The target is a DUF2470 domain-containing protein from Streptomyces.

Target sequence: MCGGPAHAGPPPRTERRHVMPRPTLPSSHMDAEAAAWATVLVHRHLMHAIVRVPTGQWLVQHEPHGSVQLLEGPADVLDLAATIQRQLRTARPDSR

Starting nanobody, numbered sequentially rather than by an antibody scheme: EVQLVESGGGLVQPGGSLTLSCAASGFTFSSNFMAWYRQAPGKKRELVAGISTGGGAAYMDSVKGRFTISRDNAKNSVYLQMNSLRAEDTAVYYCARLYSAERASIGFFDSWGQGTLVTVSS

A model of the two together, with the target as the first chain:
Amino acid sequence: MCGGPAHAGPPPRTERRHVMPRPTLPSSHMDAEAAAWATVLVHRHLMHAIVRVPTGQWLVQHEPHGSVQLLEGPADVLDLAATIQRQLRTARPDSR
Amino acid sequence: EVQLVESGGGLVQPGGSLTLSCAASGFTFSSNFMAWYRQAPGKKRELVAGISTGGGAAYMDSVKGRFTISRDNAKNSVYLQMNSLRAEDTAVYYCARLYSAERASIGFFDSWGQGTLVTVSS
Repeated sequence: MCGGPAHAGPPPRTERRHVMPRPTLPSSHMDAEAAAWATVLVHRHLMHAIVRVPTGQWLVQHEPHGSVQLLEGPADVLDLAATIQRQLRTARPDSR
Repeated sequence: EVQLVESGGGLVQPGGSLTLSCAASGFTFSSNFMAWYRQAPGKKRELVAGISTGGGAAYMDSVKGRFTISRDNAKNSVYLQMNSLRAEDTAVYYCARLYSAERASIGFFDSWGQGTLVTVSS
């Protein structure tokens, strides 16, 4: 399979679509998507650190000596990623 | 091997203050995010505050402005200053080590101390 059809950032994929007896895959899919975005943000140096704690929250830090932000769940990580992407577009819309 | 020892709990009246301490050993303290959790009777354990390797801090909403987390990397210690205490702050408080997610793995639960009891009562 050529990788041509799948472009974009972190993919929200559920490899086991069938086995779920309920109609939705909310938290595990969103947790996986949040983890993928966290990896991208840290790898691209857009965030210094992102830590998921055992009780489901996320601690994020933009700069090595900066403040830490507490995010209540994976949806908040996705919102943060979207905000950062919007800010990058606003800062330099001509040079893509 | 990993040891986290909390202290400083006690009985205090509403509006009072306490300082909790956690002495850490058995790991590279300065390379880890640290946290305080609490568990009230009949409630789930909840994150109170977290602190990065460099001292950046985050707090749950109900304690912002009242609690301050800090660390002293030379003493392998993390602290929680609790001011303006309320009855709902009554809980066993636990010190915890968190893993930094700078690399691929996103943080994970590791170790707790034995806890120190804080009772806020008239």

All structures and outcomes here are computed predictions, and none has been checked by experiment.

Q: In the binder's CDR3, Ser100 has no stable target contact and Ala101 rests on target Ile50. True or false: Ser100Glu + Ala101Ile would boost affinity.

A: True, predicted affinity goes up, and both substitutions are kept. The binder shifts and loses its Ser52 hydrogen bond to target Gln61. Neither new residue makes a lasting contact, so the contacts leave the gain unexplained.

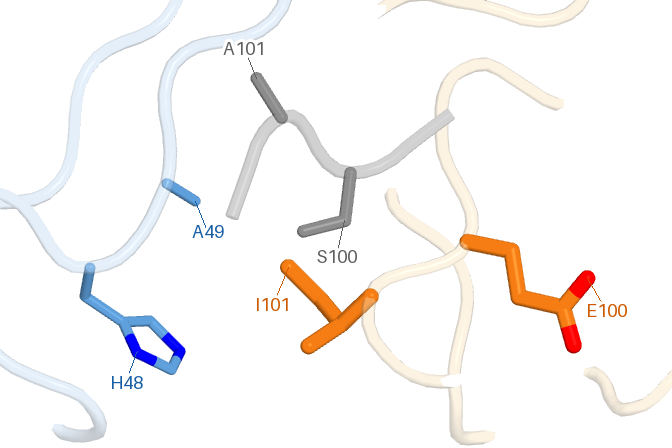
Ser100Glu + Ala101Ile near target His48 and Ala49, with old side chains gray, new ones orange and target residues blue. The close-ups each come from a single predicted structure, whose polar contacts are dashed; some don't hold up in repeat predictions, and the text doesn't count them.

Q: In CDR2, Ala57 grazes target Val68, while Ala58 lies against Val68 and Leu70. Statement: Ala57Leu + Ala58Met would impair recognition. True?

A: True, predicted recognition is severely impaired, and the pair is dropped. No reliable pose emerges. Two larger side chains may not fit here, though neither can be blamed individually.

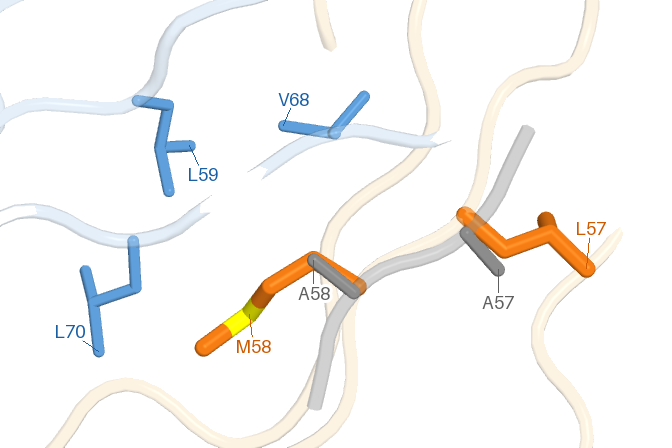
Ala57Leu + Ala58Met with target Leu59, Val68 and Leu70.

Q: Gly107 in CDR3 has no consistent partner on the target. Which direction does binding move with Gly107Phe?

A: Downward, in the prediction, so glycine stays. Phenylalanine finds no partner either. In the shifted pose, binder Ser52 regains its hydrogen bond and Ile106 meets target Ala35, but binder Asp110 leaves target Pro54. The loop may need glycine's flexibility.

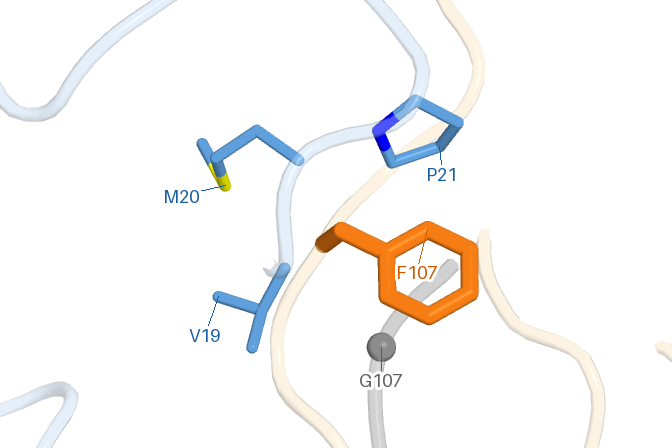
Gly107Phe with target Val19, Met20 and Pro21.

Q: Gly56 in CDR2 just brushes target Val68. Where does Gly56Phe land relative to the best design so far?

A: Above it in predicted binding, and it is carried forward. The pose adjusts, and Phe56 lies against target His65, Gly66 and Ser67. A side chain here probably covers loop surface that glycine leaves exposed.

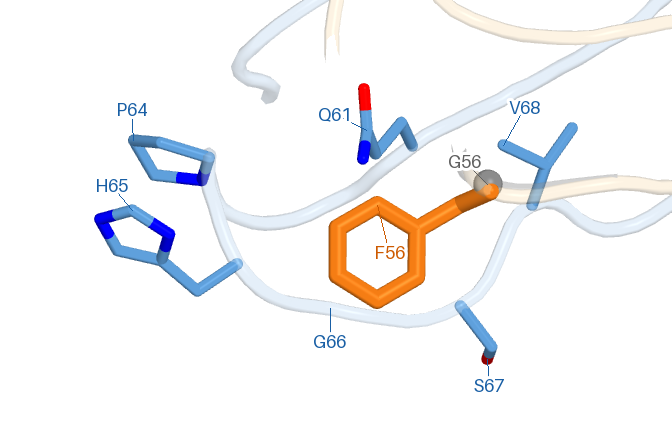
Gly56Phe beside the target loop from Pro64 to Val68.

Q: Binder Ala57 makes only glancing contact with target Val68. What happens to binding if we introduce Ala57Gly?

A: Predicted binding stays put, and alanine is retained. Glycine still skims Val68 in a shifted pose, suggesting that the methyl group adds little.

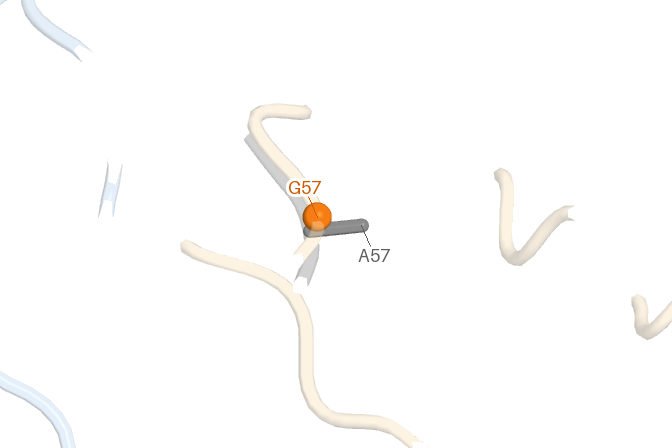
Ala57Gly, with no target residue near enough to draw.

Q: In CDR3, Glu102 rests against Val42 on a target helix, and Ser105 has no stable contact. What is the expected effect of Glu102Arg + Ser105Arg?

A: It is expected to diminish binding greatly, and is discarded. Arg102 only grazes target His43, and Arg105 finds no partner. Binder Leu47, Met60 and Ile101 lose contact with target Gln57, Leu70 and Ala35, respectively, so the cost may lie in a wider displacement.

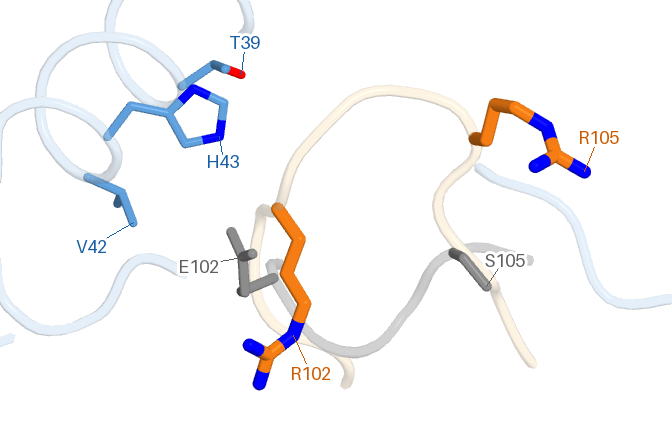
Glu102Arg + Ser105Arg with target Thr39, Val42 and His43.

Q: Binder Gly50 lightly touches target Leu59, and binder Glu102 sits on target Val42. True or false: Gly50Thr + Glu102Lys would boost affinity.

A: False; computed affinity falls sharply, and neither is kept. Thr50 packs against Leu59 and Lys102 holds Val42, but binder Ile101 slips off target Ala35. Crowding at 50 or charge reversal at 102 could be responsible.

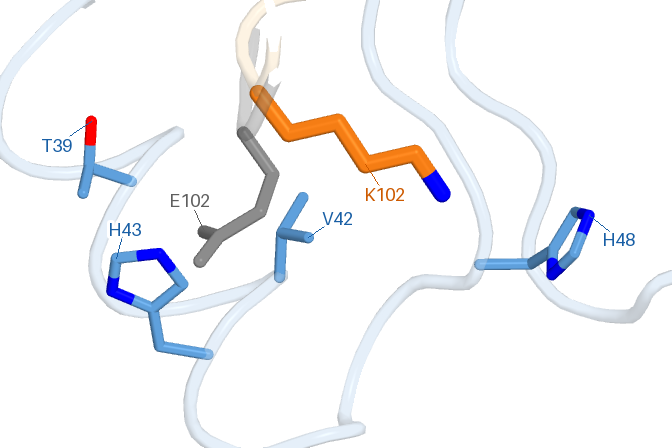
Glu102Lys with target Thr39, Val42, His43 and His48.

Q: Binder Glu100 now lies against target Val51, while binder Asp110 brushes target Pro54. Statement: Glu100Phe + Asp110Trp would impair recognition. True?

A: True, modelled recognition suffers badly, and the pair is rejected. Phe100 only skims target Ala49 and Val51, and Trp110 has no lasting contact. Binder Ile106 replaces Ile101 against target Ala35, and Ile101 loses the backbone hydrogen bond it had formed with target Ile50. The added bulk may pull CDR3 off that strand.

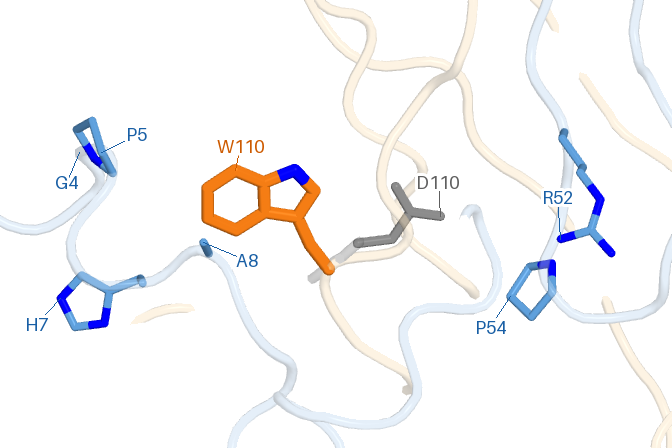
Asp110Trp with target His7, Arg52 and Pro54.

Q: Binder Ser52 sits at the edge of contact with target Gln61 and Val68, and binder Ser111 has no stable partner. Which direction does binding move with Ser52Asn + Ser111Lys?

A: Steeply downward, as predicted binding goes, so both serines stay. The binder cannot be placed with confidence. Position 52 is the likelier cause, being at the interface, but this pair does not isolate it.

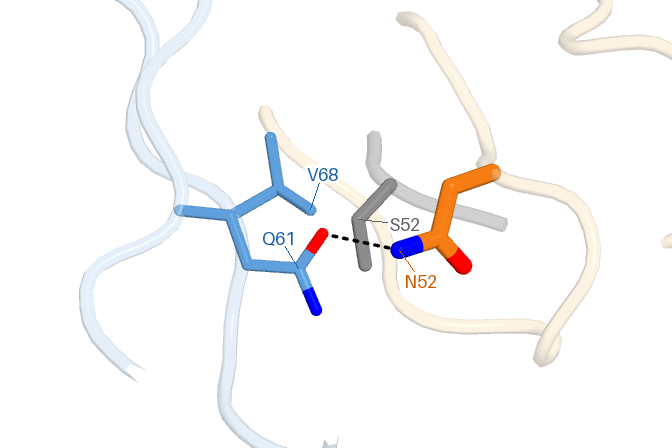
Ser52Asn with target Gln61 and Val68.

Q: Binder Phe109 currently lacks a stable contact, and neighbouring Asp110 grazes target Pro54. Where does Phe109Trp + Asp110Glu land relative to the best design so far?

A: On par in the prediction, and it is not adopted. The pose shifts, with Trp109 against target Pro54 and Glu110 just reaching target His18. These contacts apparently bring no net benefit.

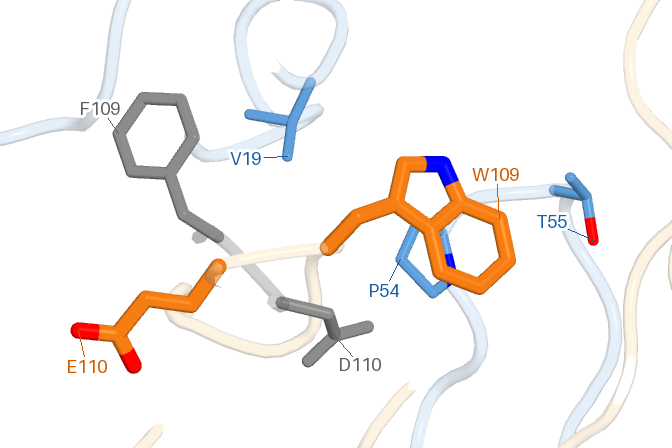
Phe109Trp + Asp110Glu with target Val19, Pro54 and Thr55.

Q: Asn32 in CDR1 has no lasting contact, while Ile106 in CDR3 now leans on target His7. What happens to binding with Asn32Tyr + Ile106Ser?

A: Predicted binding increases, and both are carried forward. Neither new residue holds a target contact. As the binder shifts, its Ile101 leaves target Ala35 and its Asp61 approaches the similarly charged target Glu72. These changes do not explain the improvement.

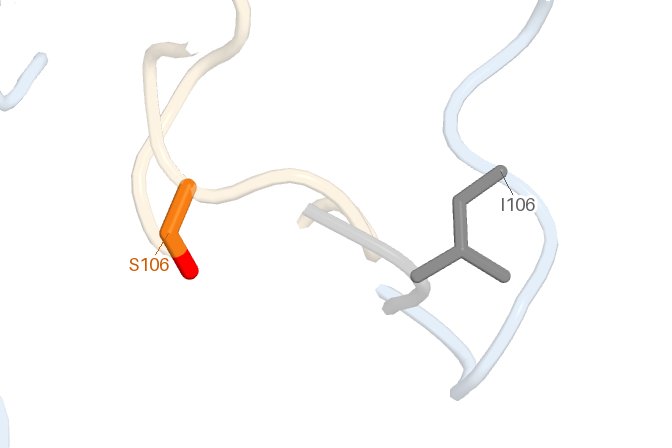
Ile106Ser, with no target residue within drawing range.

Q: Binder Glu102 still rests on target Val42. What is the expected effect of Glu102Arg alone?

A: Essentially no effect on binding is expected, and glutamate stays. Arg102 trades Val42 for a light touch on target His43. The earlier loss with Glu102Arg + Ser105Arg may therefore reflect Arg105 or the combination, although the surrounding design has since changed.

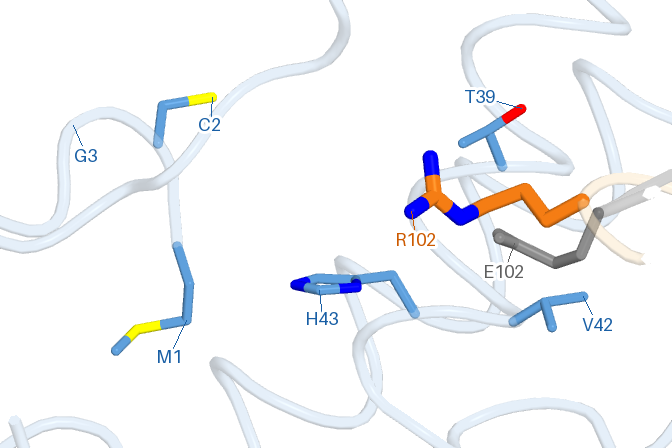
Glu102Arg with target Thr39, Val42, His43 and the target's first three residues.

Q: Binder Glu100 lies across target Ala49 and Val51. True or false: Glu100Trp would boost affinity.

A: False; predicted affinity goes down, and Glu100 remains. In the shifted pose, tryptophan keeps target Ala49 and reaches His7 but loses Val51. A large ring seems to fit this strand less well than glutamate's slim, flexible chain.

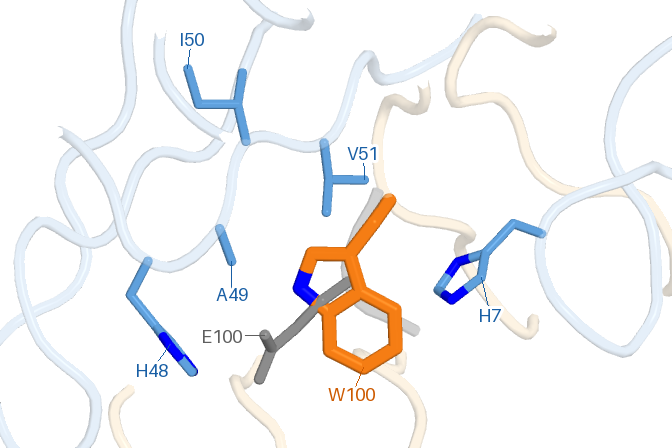
Glu100Trp with target His7 and His48 through Val51.

Q: Binder Ser52 has only slight contact with target Gln61 and Val68. Statement: Ser52Lys would impair recognition. True?

A: True, computed recognition is much poorer, so serine is retained. No dependable pose is found. A long, charged side chain probably cannot be accommodated here.

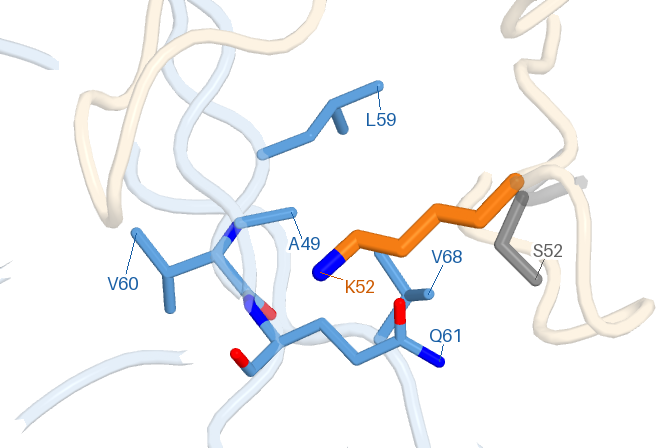
Ser52Lys laid onto the earlier pose, with target Leu59, Gln61 and Val68.

Q: Binder Phe56 covers target His65, Gly66 and Ser67, while binder Asp110 now has no stable contact. Which direction does binding move with Phe56Pro + Asp110Thr?

A: Nowhere; predicted binding stays about flat, and the design is unchanged. The pose shifts, but Pro56 covers the same three residues, and Thr110 brushes target Pro54. This suggests that covering the loop does not require an aromatic ring.

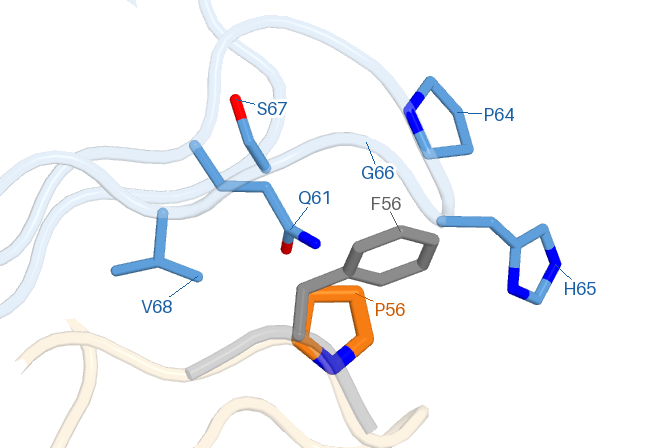
Phe56Pro beside target Gln61 and Pro64 through Val68.

Q: Binder Ser52 still skims target Gln61 and Val68. Where does Ser52Leu land relative to the best design so far?

A: Far below it in predicted binding, and it is dropped. Leucine packs against both residues, but binder Leu47 and Met60 lose target Gln57, and Met60 also loses target Leu70. Extra bulk at 52 probably levers the framework away, consistent with the asparagine and lysine results.

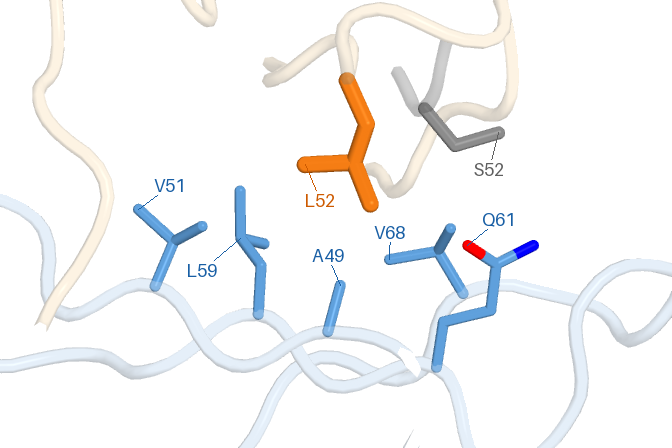
Ser52Leu with target Ala49, Val51, Leu59, Gln61 and Val68.

The best design overall carries Asn32Tyr + Gly56Phe + Ser100Glu + Ala101Ile + Ile106Ser. It is predicted to bind far better than the starting nanobody, with a confidently modelled interface.

Final sequence: EVQLVESGGGLVQPGGSLTLSCAASGFTFSSYFMAWYRQAPGKKRELVAGISTGGFAAYMDSVKGRFTISRDNAKNSVYLQMNSLRAEDTAVYYCARLYEIERASSGFFDSWGQGTLVTVSS

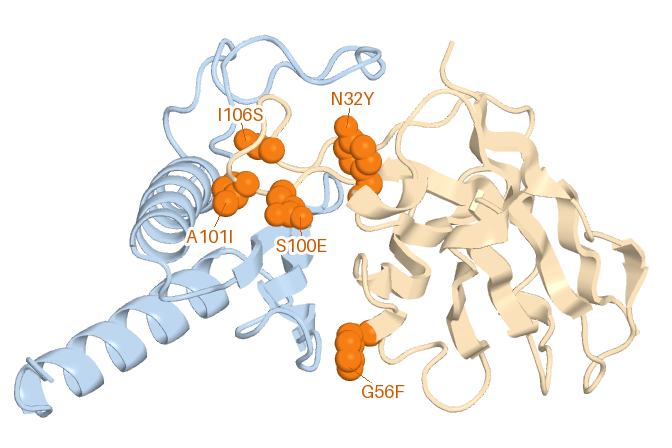
The final complex, with the target pale blue, the binder pale orange and the substituted side chains as orange spheres.

The predictions favor a binder that covers the target's strands with largely nonpolar side chains. Binder Phe33, Leu98 and Glu100 cover the target's Ala49 and Val51 patch, while framework Leu47 and Met60 together meet target Val53, Gln57 and Leu70. Binder Ile101 nestles among target Ala38, Val42, Ile50 and Trp58, a hydrophobic setting suited to its branched chain, and forms a backbone hydrogen bond with Ile50. Binder Ala58, Glu102 and Phe109 add contacts with target Val68, Val42 and Pro54, respectively.

They also favor a side chain at binder position 56 that covers the target's His65 to Ser67 loop, as phenylalanine and apparently proline do, along with a small serine at 52 and glycine at 107. They argue against larger residues at 52 and aromatic rings at 100 and, on evidence from pairs only, against enlarging 57 and 58 together or combining a positive residue at 102 with Thr50 or Arg105. A new local contact is unlikely to pay if it displaces the framework or CDR3 from the target.